The binder, a nanobody (VHH), covered a mostly helical surface on its target, a regulatory protein from unclassified Caudoviricetes. One helix formed most of this surface, presenting tyrosine, valine and arginine beside a flatter stretch of glycine and alanines.

Target sequence (possibly a single domain of the protein): MPKLAVKRDTDYRLTVMIRGEMAAQEISIEKAAEYAGMARSTLYDLLKSPTSYFPQTLRLMRKLSIPVEEMRAAISYPW

Starting nanobody: QVQLVESGGGLVQAGGSLRLSCAASGRISSSDLFGWFRQAPGKEREFVAAILWKLGLTYYADSVKGRFTISRDNAKNTVYLQMNSLKPEDTAVYYCAAEDLLVIPGGGRNQFDYWGQGTQVTVSS

All structures and binding outcomes below are predictions drawn from modeled interfaces, and none was measured. Residues are numbered sequentially along each chain, without an antibody scheme.

At the start, the binder's CDR3 loop gathered around target Arg19: Glu99 formed a salt bridge with it, Leu101 and Ile104 lay against it, and the backbones of Leu101 and Val103 hydrogen-bonded to it. In CDR2, Leu52 met target Val16, Leu55 met target Tyr12, and Tyr59 covered target Gly20 and Ala24. Each round altered the best design so far, called the template, and was judged against it.

## Round 1: P105R

This round examined P105R in CDR3, and predicted binding was enhanced by it. Pro105 had rested against target Ile29 and made a backbone hydrogen bond to target Tyr44, whereas Arg105 lay against target Met1. Binder Leu102 left target Thr15 and gained a backbone-to-backbone hydrogen bond with target Leu4, while binder Tyr59 and Leu101 reached target Glu21 and Gly20, respectively. Removing the rigid proline may have let the loop engage the target's N-terminal segment. The variant became the template.

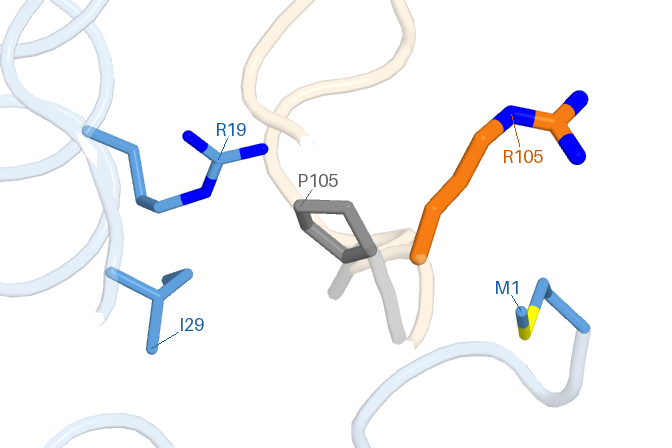
P105R near target Met1, Arg19 and Ile29, with the old side chain gray, the new one orange and target residues blue. Dashes in these pictures mark polar contacts in a single prediction; the discussion ignores those that don't recur across predictions.

## Round 2: S31D

With S31D in CDR1, computed binding stayed about where it was. Ser31 had only grazed target Lys3 and Tyr12. Asp31 formed a salt bridge with the lysine and both touched and hydrogen-bonded to the tyrosine. The cost of taking a carboxylate out of water may have offset these additions. The template kept Ser31.

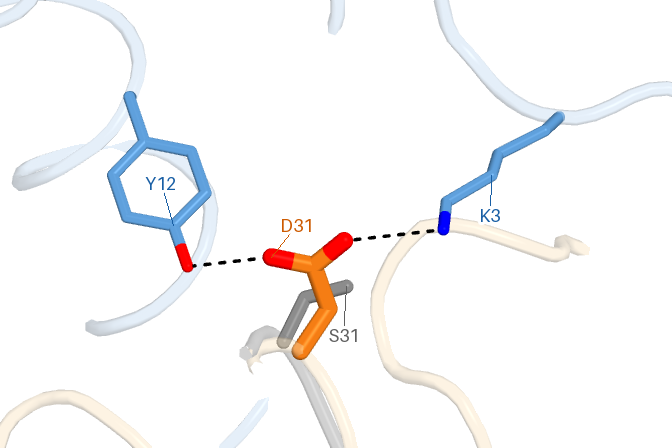
S31D beside target Lys3 and Tyr12.

## Round 3: R105F+G108M

Versus the template, the R105F+G108M variant was predicted to be by far the weaker binder. In CDR3, Arg105 had contacted target Met1, and Gly108 had skirted target Ser28, Ile29, Glu30 and Arg40. The variant could not be placed reliably, so its contacts were unknown. Either the lost charge or a side chain added to the loop's glycine run could have been responsible. Neither change was kept.

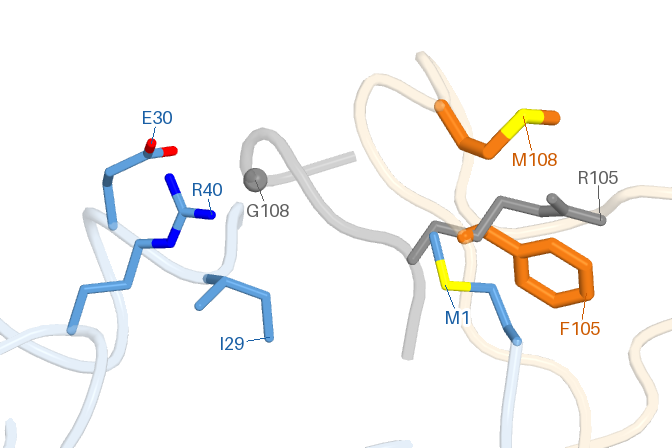
R105F+G108M laid onto the template's pose, with target Met1, Ile29, Glu30 and Arg40.

## Round 4: L101Q+G106W

The CDR3 pair L101Q+G106W underperformed the template by a wide margin in predicted binding. Leu101 had nestled against target Val16, Arg19 and Gly20, while Gly106 had lightly touched target Arg40 and Tyr44. No dependable binding mode emerged. A polar amide probably suited the leucine's largely nonpolar seat poorly, and tryptophan may have crowded the loop, but these effects were not separated. The template stood.

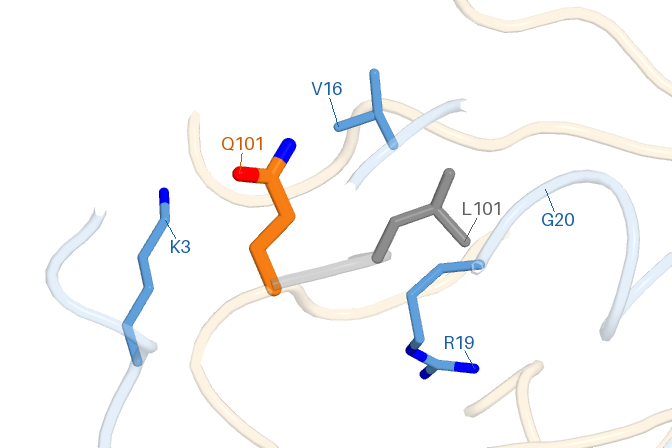
L101Q laid onto the template's pose, with target Lys3, Val16, Arg19 and Gly20.

## Round 5: S31G+L102I

When S31G+L102I was put into the binder, modeled affinity fell. In CDR3, Leu102 had contacted target Lys3 and Tyr12 and paired its backbone with that of target Leu4. Ile102 touched target Tyr12 and Val16 and lacked that pairing. Binder Val103 and Ile104 also lost target Lys3 and Leu4, respectively. Gly31 stayed peripheral, although its neighbor Ser30 gained a backbone hydrogen bond to target Tyr12. Isoleucine's branching near the backbone may have loosened the hold on the target's N-terminus, though S31G could have contributed. Both changes were dropped.

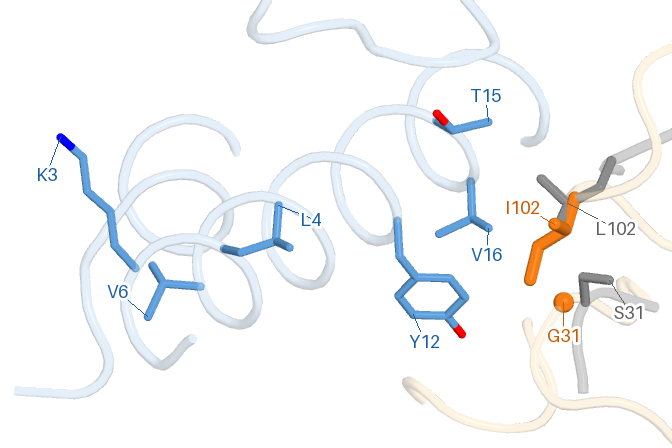
S31G+L102I with target Lys3, Leu4, Tyr12 and Val16.

## Round 6: L55V+V103D

L55V+V103D gave a binder expected to be much looser than the template. Leu55 in CDR2 had sat at the fringe of target Tyr12, Arg13 and Val16. Val103 in CDR3 had leaned on target Met1 and Lys3, with its backbone bonded to target Arg19. The variant's position was uncertain. Placing a charge in the valine's packed site was a plausible cause, but shortening residue 55 could not be excluded. The template was retained.

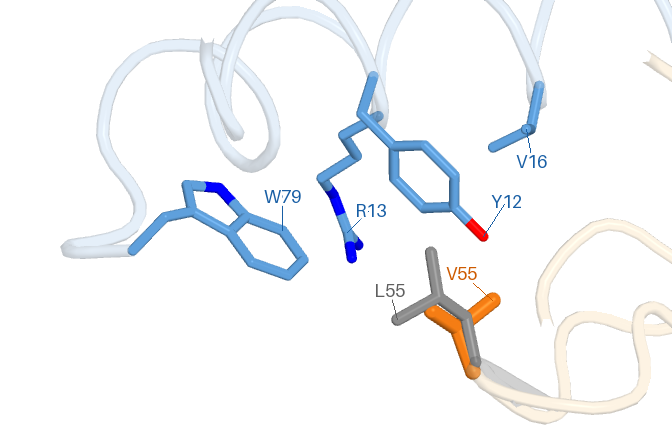
L55V laid onto the template's pose, with target Tyr12, Arg13, Val16 and Trp79.

## Round 7: I104H

Here I104H was examined, and predicted binding was greatly diminished. Ile104 in CDR3 had sat among target Leu4, Arg19, Ile29, Tyr44 and Leu47, a mostly hydrophobic cluster. With histidine, modeling found no trustworthy arrangement. Because the change came alone, it showed that this position mattered, probably because a flat, polar ring fits poorly where an aliphatic side chain was enclosed. Ile104 stayed.

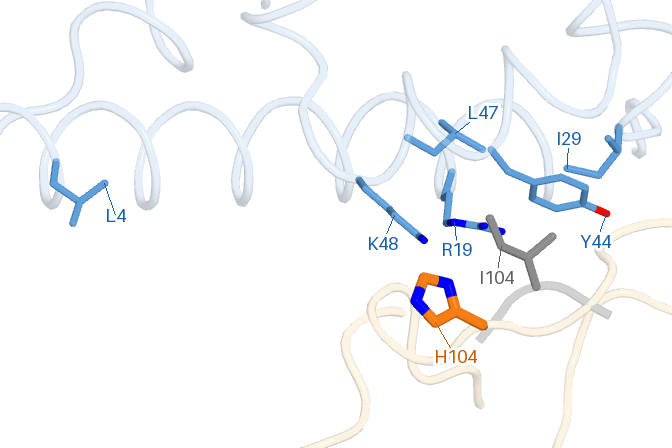
I104H among target Leu4, Arg19, Ile29, Tyr44 and Leu47.

## Round 8: D100E+G108W

With D100E+G108W in CDR3, computed binding went down sharply. Asp100 had formed a salt bridge with target Lys3, and Gly108 had made only glancing contact around target Ile29. The new complex was too uncertain to inspect. Glutamate preserves the charge, which made the bulky tryptophan the likelier cause, although a longer acid could also have disturbed the bridge. The pair was discarded.

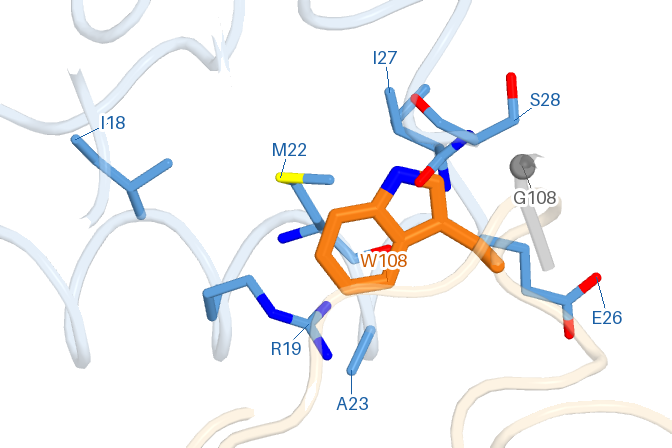
G108W laid onto the template's pose, with target Arg19, Met22, Ala23, Glu26 and Ile27.

## Round 9: L101F+G108D

Compared with the template, L101F+G108D was modeled as a much weaker binder. No reliable structure showed whether Phe101 kept the leucine's contacts with target Val16, Arg19 and Gly20. The ring may have been too broad for that seat, or Asp108 may have restricted CDR3 while bringing negative charge near target Glu30. Neither change was carried forward.

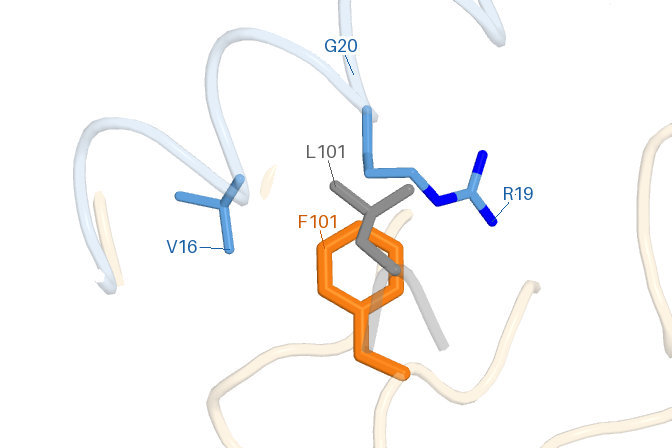
L101F laid onto the template's pose, with target Val16, Arg19 and Gly20.

## Round 10: L55W+G107Q

The pair L55W+G107Q fell far short of the template in predicted binding. Both original residues had made only marginal contact, Leu55 with target Tyr12, Arg13 and Val16, and Gly107 with target Glu30 and Arg40. The variant had no well-defined placement, and the contacts did not explain so large a loss. The glycine may have served the shape of CDR3. The template remained unchanged.

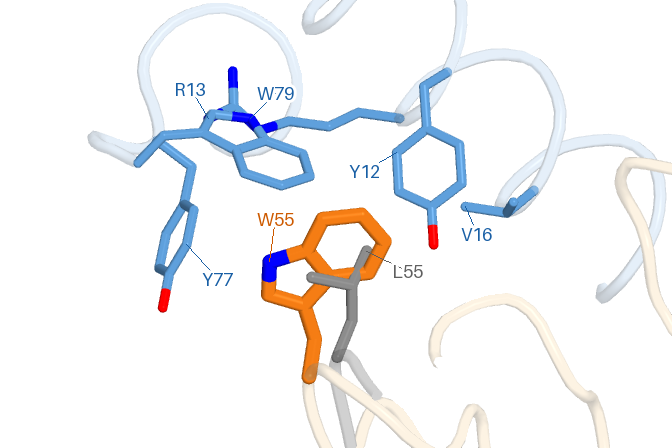
L55W near target Tyr12, Arg13, Val16, Tyr77 and Trp79.

## Round 11: Y59F

When Y59F was introduced into CDR2, expected affinity fell steeply. Tyr59 had lain across target Gly20, Glu21 and Ala24, and removing only its hydroxyl left the binder without a convincing pose. No hydrogen bond to the target had been identified for that group, so the reason was unclear. The result suggested that the ring needed a polar group near target Glu21. The change was rejected.

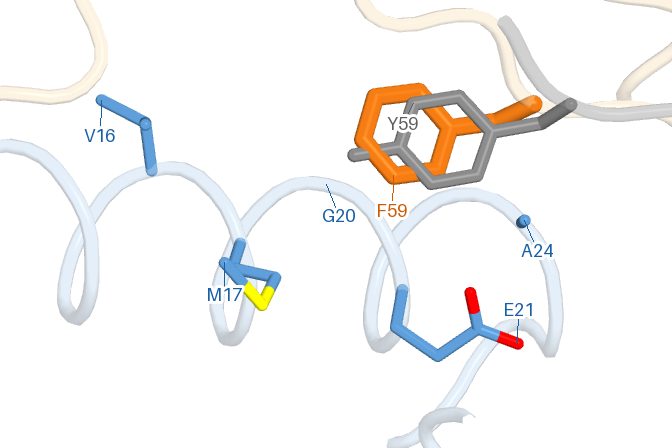
Y59F with target Val16, Met17, Gly20, Glu21 and Ala24.

## Round 12: L57I+R105K

L57I+R105K gave a binder predicted to be tighter than the template. In CDR2, Leu57 had only brushed target Met17, whereas Ile57 settled against it and target Glu70. Binder Leu52 and Leu55 also reached Met17, and binder Asp32 met target Tyr12. In CDR3, Lys105 gave up the arginine's contact with target Met1 and found no stable partner, and Leu101 lost target Gly20. Closer hydrophobic packing around target Met17 offered a plausible explanation, although neither change was tested alone. Both entered the template.

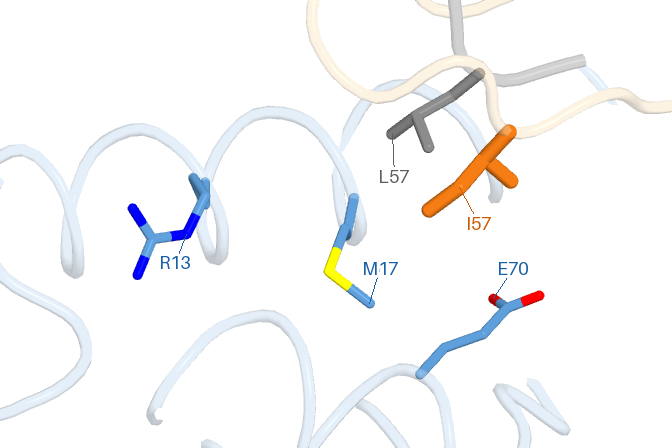
L57I with target Arg13, Met17 and Glu70.

## Round 13: L52G+Y59W

This round examined L52G+Y59W in CDR2, and predicted binding was greatly enhanced. Gly52 gave up the leucine's contacts with target Val16 and Met17. Trp59 took these over, kept the tyrosine's coverage of target Gly20, Glu21 and Ala24, and hydrogen-bonded to Glu21.

The binder shifted, bringing its Leu33 onto target Arg19 and its Phe47 onto target Ala23, while its Leu55 moved from target Val16 and Met17 to Tyr12. Removing the leucine probably made room for the indole, which combines a broad face with a hydrogen-bond donor. The gain could be credited only to the pair, and this variant became the template.

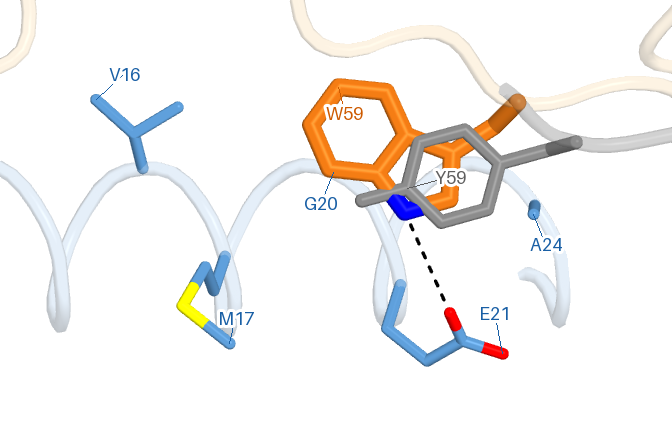
Y59W with target Val16, Met17, Gly20, Glu21 and Ala24.

## Round 14: L101Y+G107A

With L101Y+G107A in CDR3, modeled binding dropped a long way. Leu101 had touched target Thr15, Val16 and Arg19, whereas Tyr101 met target Tyr12 and Thr15. Ala107 rested on target Ser28, which the glycine had only skimmed. Hydrogen bonds were lost between binder Lys105 and target Tyr44, binder Gly108 and target Ile27, and binder Gln111 and target Ala23. Added bulk at either position may have unseated the loop. The template was kept.

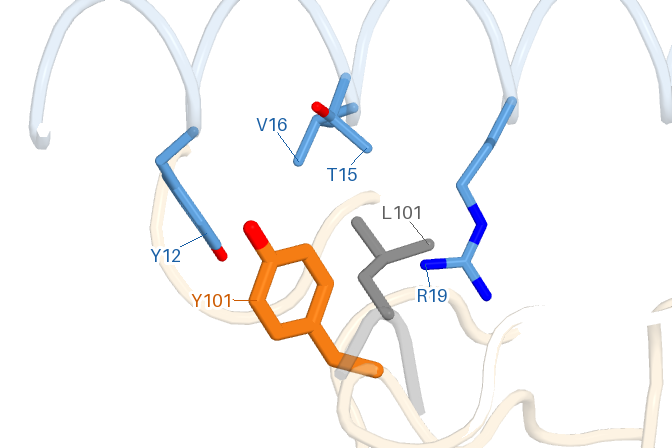
L101Y with target Tyr12, Thr15, Val16 and Arg19.

## Round 15: W59Y+G108R

Versus the template, W59Y+G108R was computed to be a far weaker binder. Of the tryptophan's broad footprint, Tyr59 retained only target Gly20. Arg108 lost the glycine's backbone pairing with target Ile27 and scarcely reached target Tyr44. The pose moved, and binder Gly106 and Gln111 lost their hydrogen bonds to target Arg19. With Leu52 gone, tyrosine may have been too small to cover the helix, but the disturbance to CDR3 could have mattered as much. Neither change was adopted.

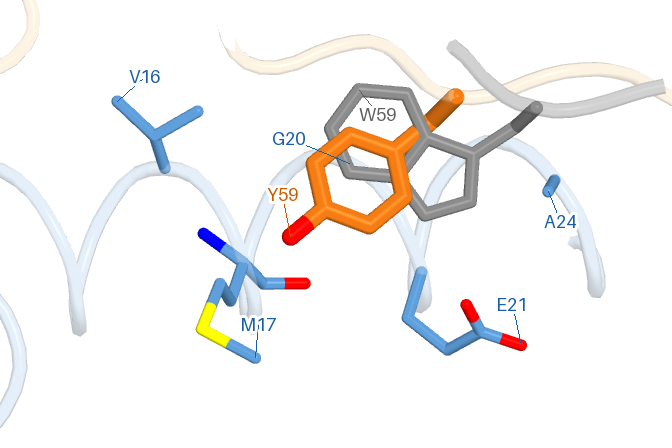
W59Y with target Val16, Met17, Gly20, Glu21 and Ala24.

## Round 16: E99Q+G106P

The CDR3 pair E99Q+G106P underperformed the template in predicted binding. Neutral Gln99 lost the salt bridge to target Arg19, and Pro106 exchanged the glycine's backbone hydrogen bond to that arginine for contact with target Met1. The binder shifted, its Ser29 reaching target Lys3 and its Ser30 and Ser31 reaching target Tyr12. Meanwhile binder Leu33, Phe47 and Trp59 lost target Arg19, Ala23 and Val16, respectively. The CDR1 gains apparently did not repay the losses along the helix, and the pair was set aside.

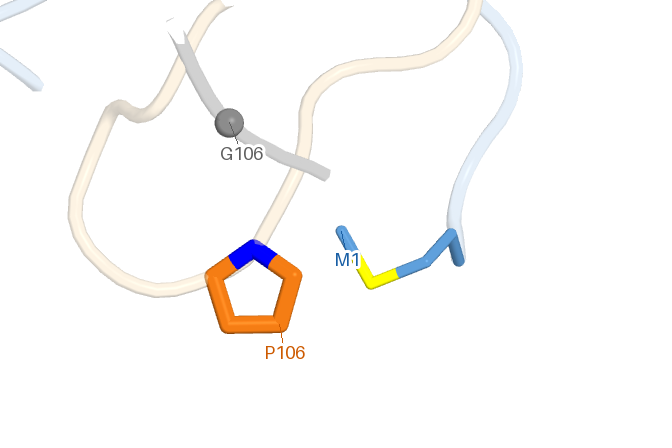
G106P near target Met1, with the template laid onto the variant's pose.

## The final design and what the predictions favored

The best design came from round 13 and was predicted to bind far better than the start. It carried L52G+L57I+Y59W+P105K.

Final nanobody: QVQLVESGGGLVQAGGSLRLSCAASGRISSSDLFGWFRQAPGKEREFVAAIGWKLGITWYADSVKGRFTISRDNAKNTVYLQMNSLKPEDTAVYYCAAEDLLVIKGGGRNQFDYWGQGTQVTVSS

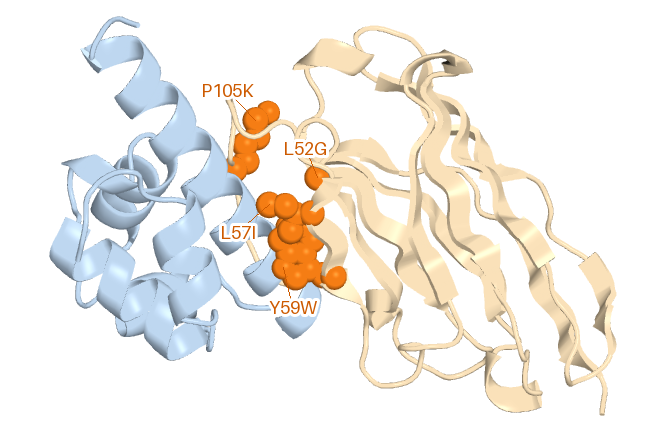
The final complex, with the target pale blue, the binder pale orange and side chains differing from the start as orange spheres.

The predictions favored a binder that surrounded target Arg19. Binder Glu99 supplied the opposite charge, Gly106 and Gln111 supplied hydrogen bonds, and Leu33, Leu101 and Ile104 supplied aliphatic packing. Ile104 also reached target Tyr44 and Leu47, and histidine was not tolerated in its place. At the edges, binder Asp32 hydrogen-bonded to target Tyr12, and binder Arg109 paired with target Glu26.

Over target Gly20 and Glu21, the models preferred an aromatic side chain with a hydrogen-bond donor at binder position 59, best supplied by tryptophan together with glycine at 52. Isoleucine at 57 was favored alongside lysine at 105, where arginine had already improved on proline.

The predictions argued against phenylalanine at binder position 59 and, less directly, against neutralizing Glu99, charging Val103, putting polar or aromatic residues in place of Leu101, or replacing any glycine from 106 to 108. Those latter changes were tested only in pairs, so their individual costs remained uncertain.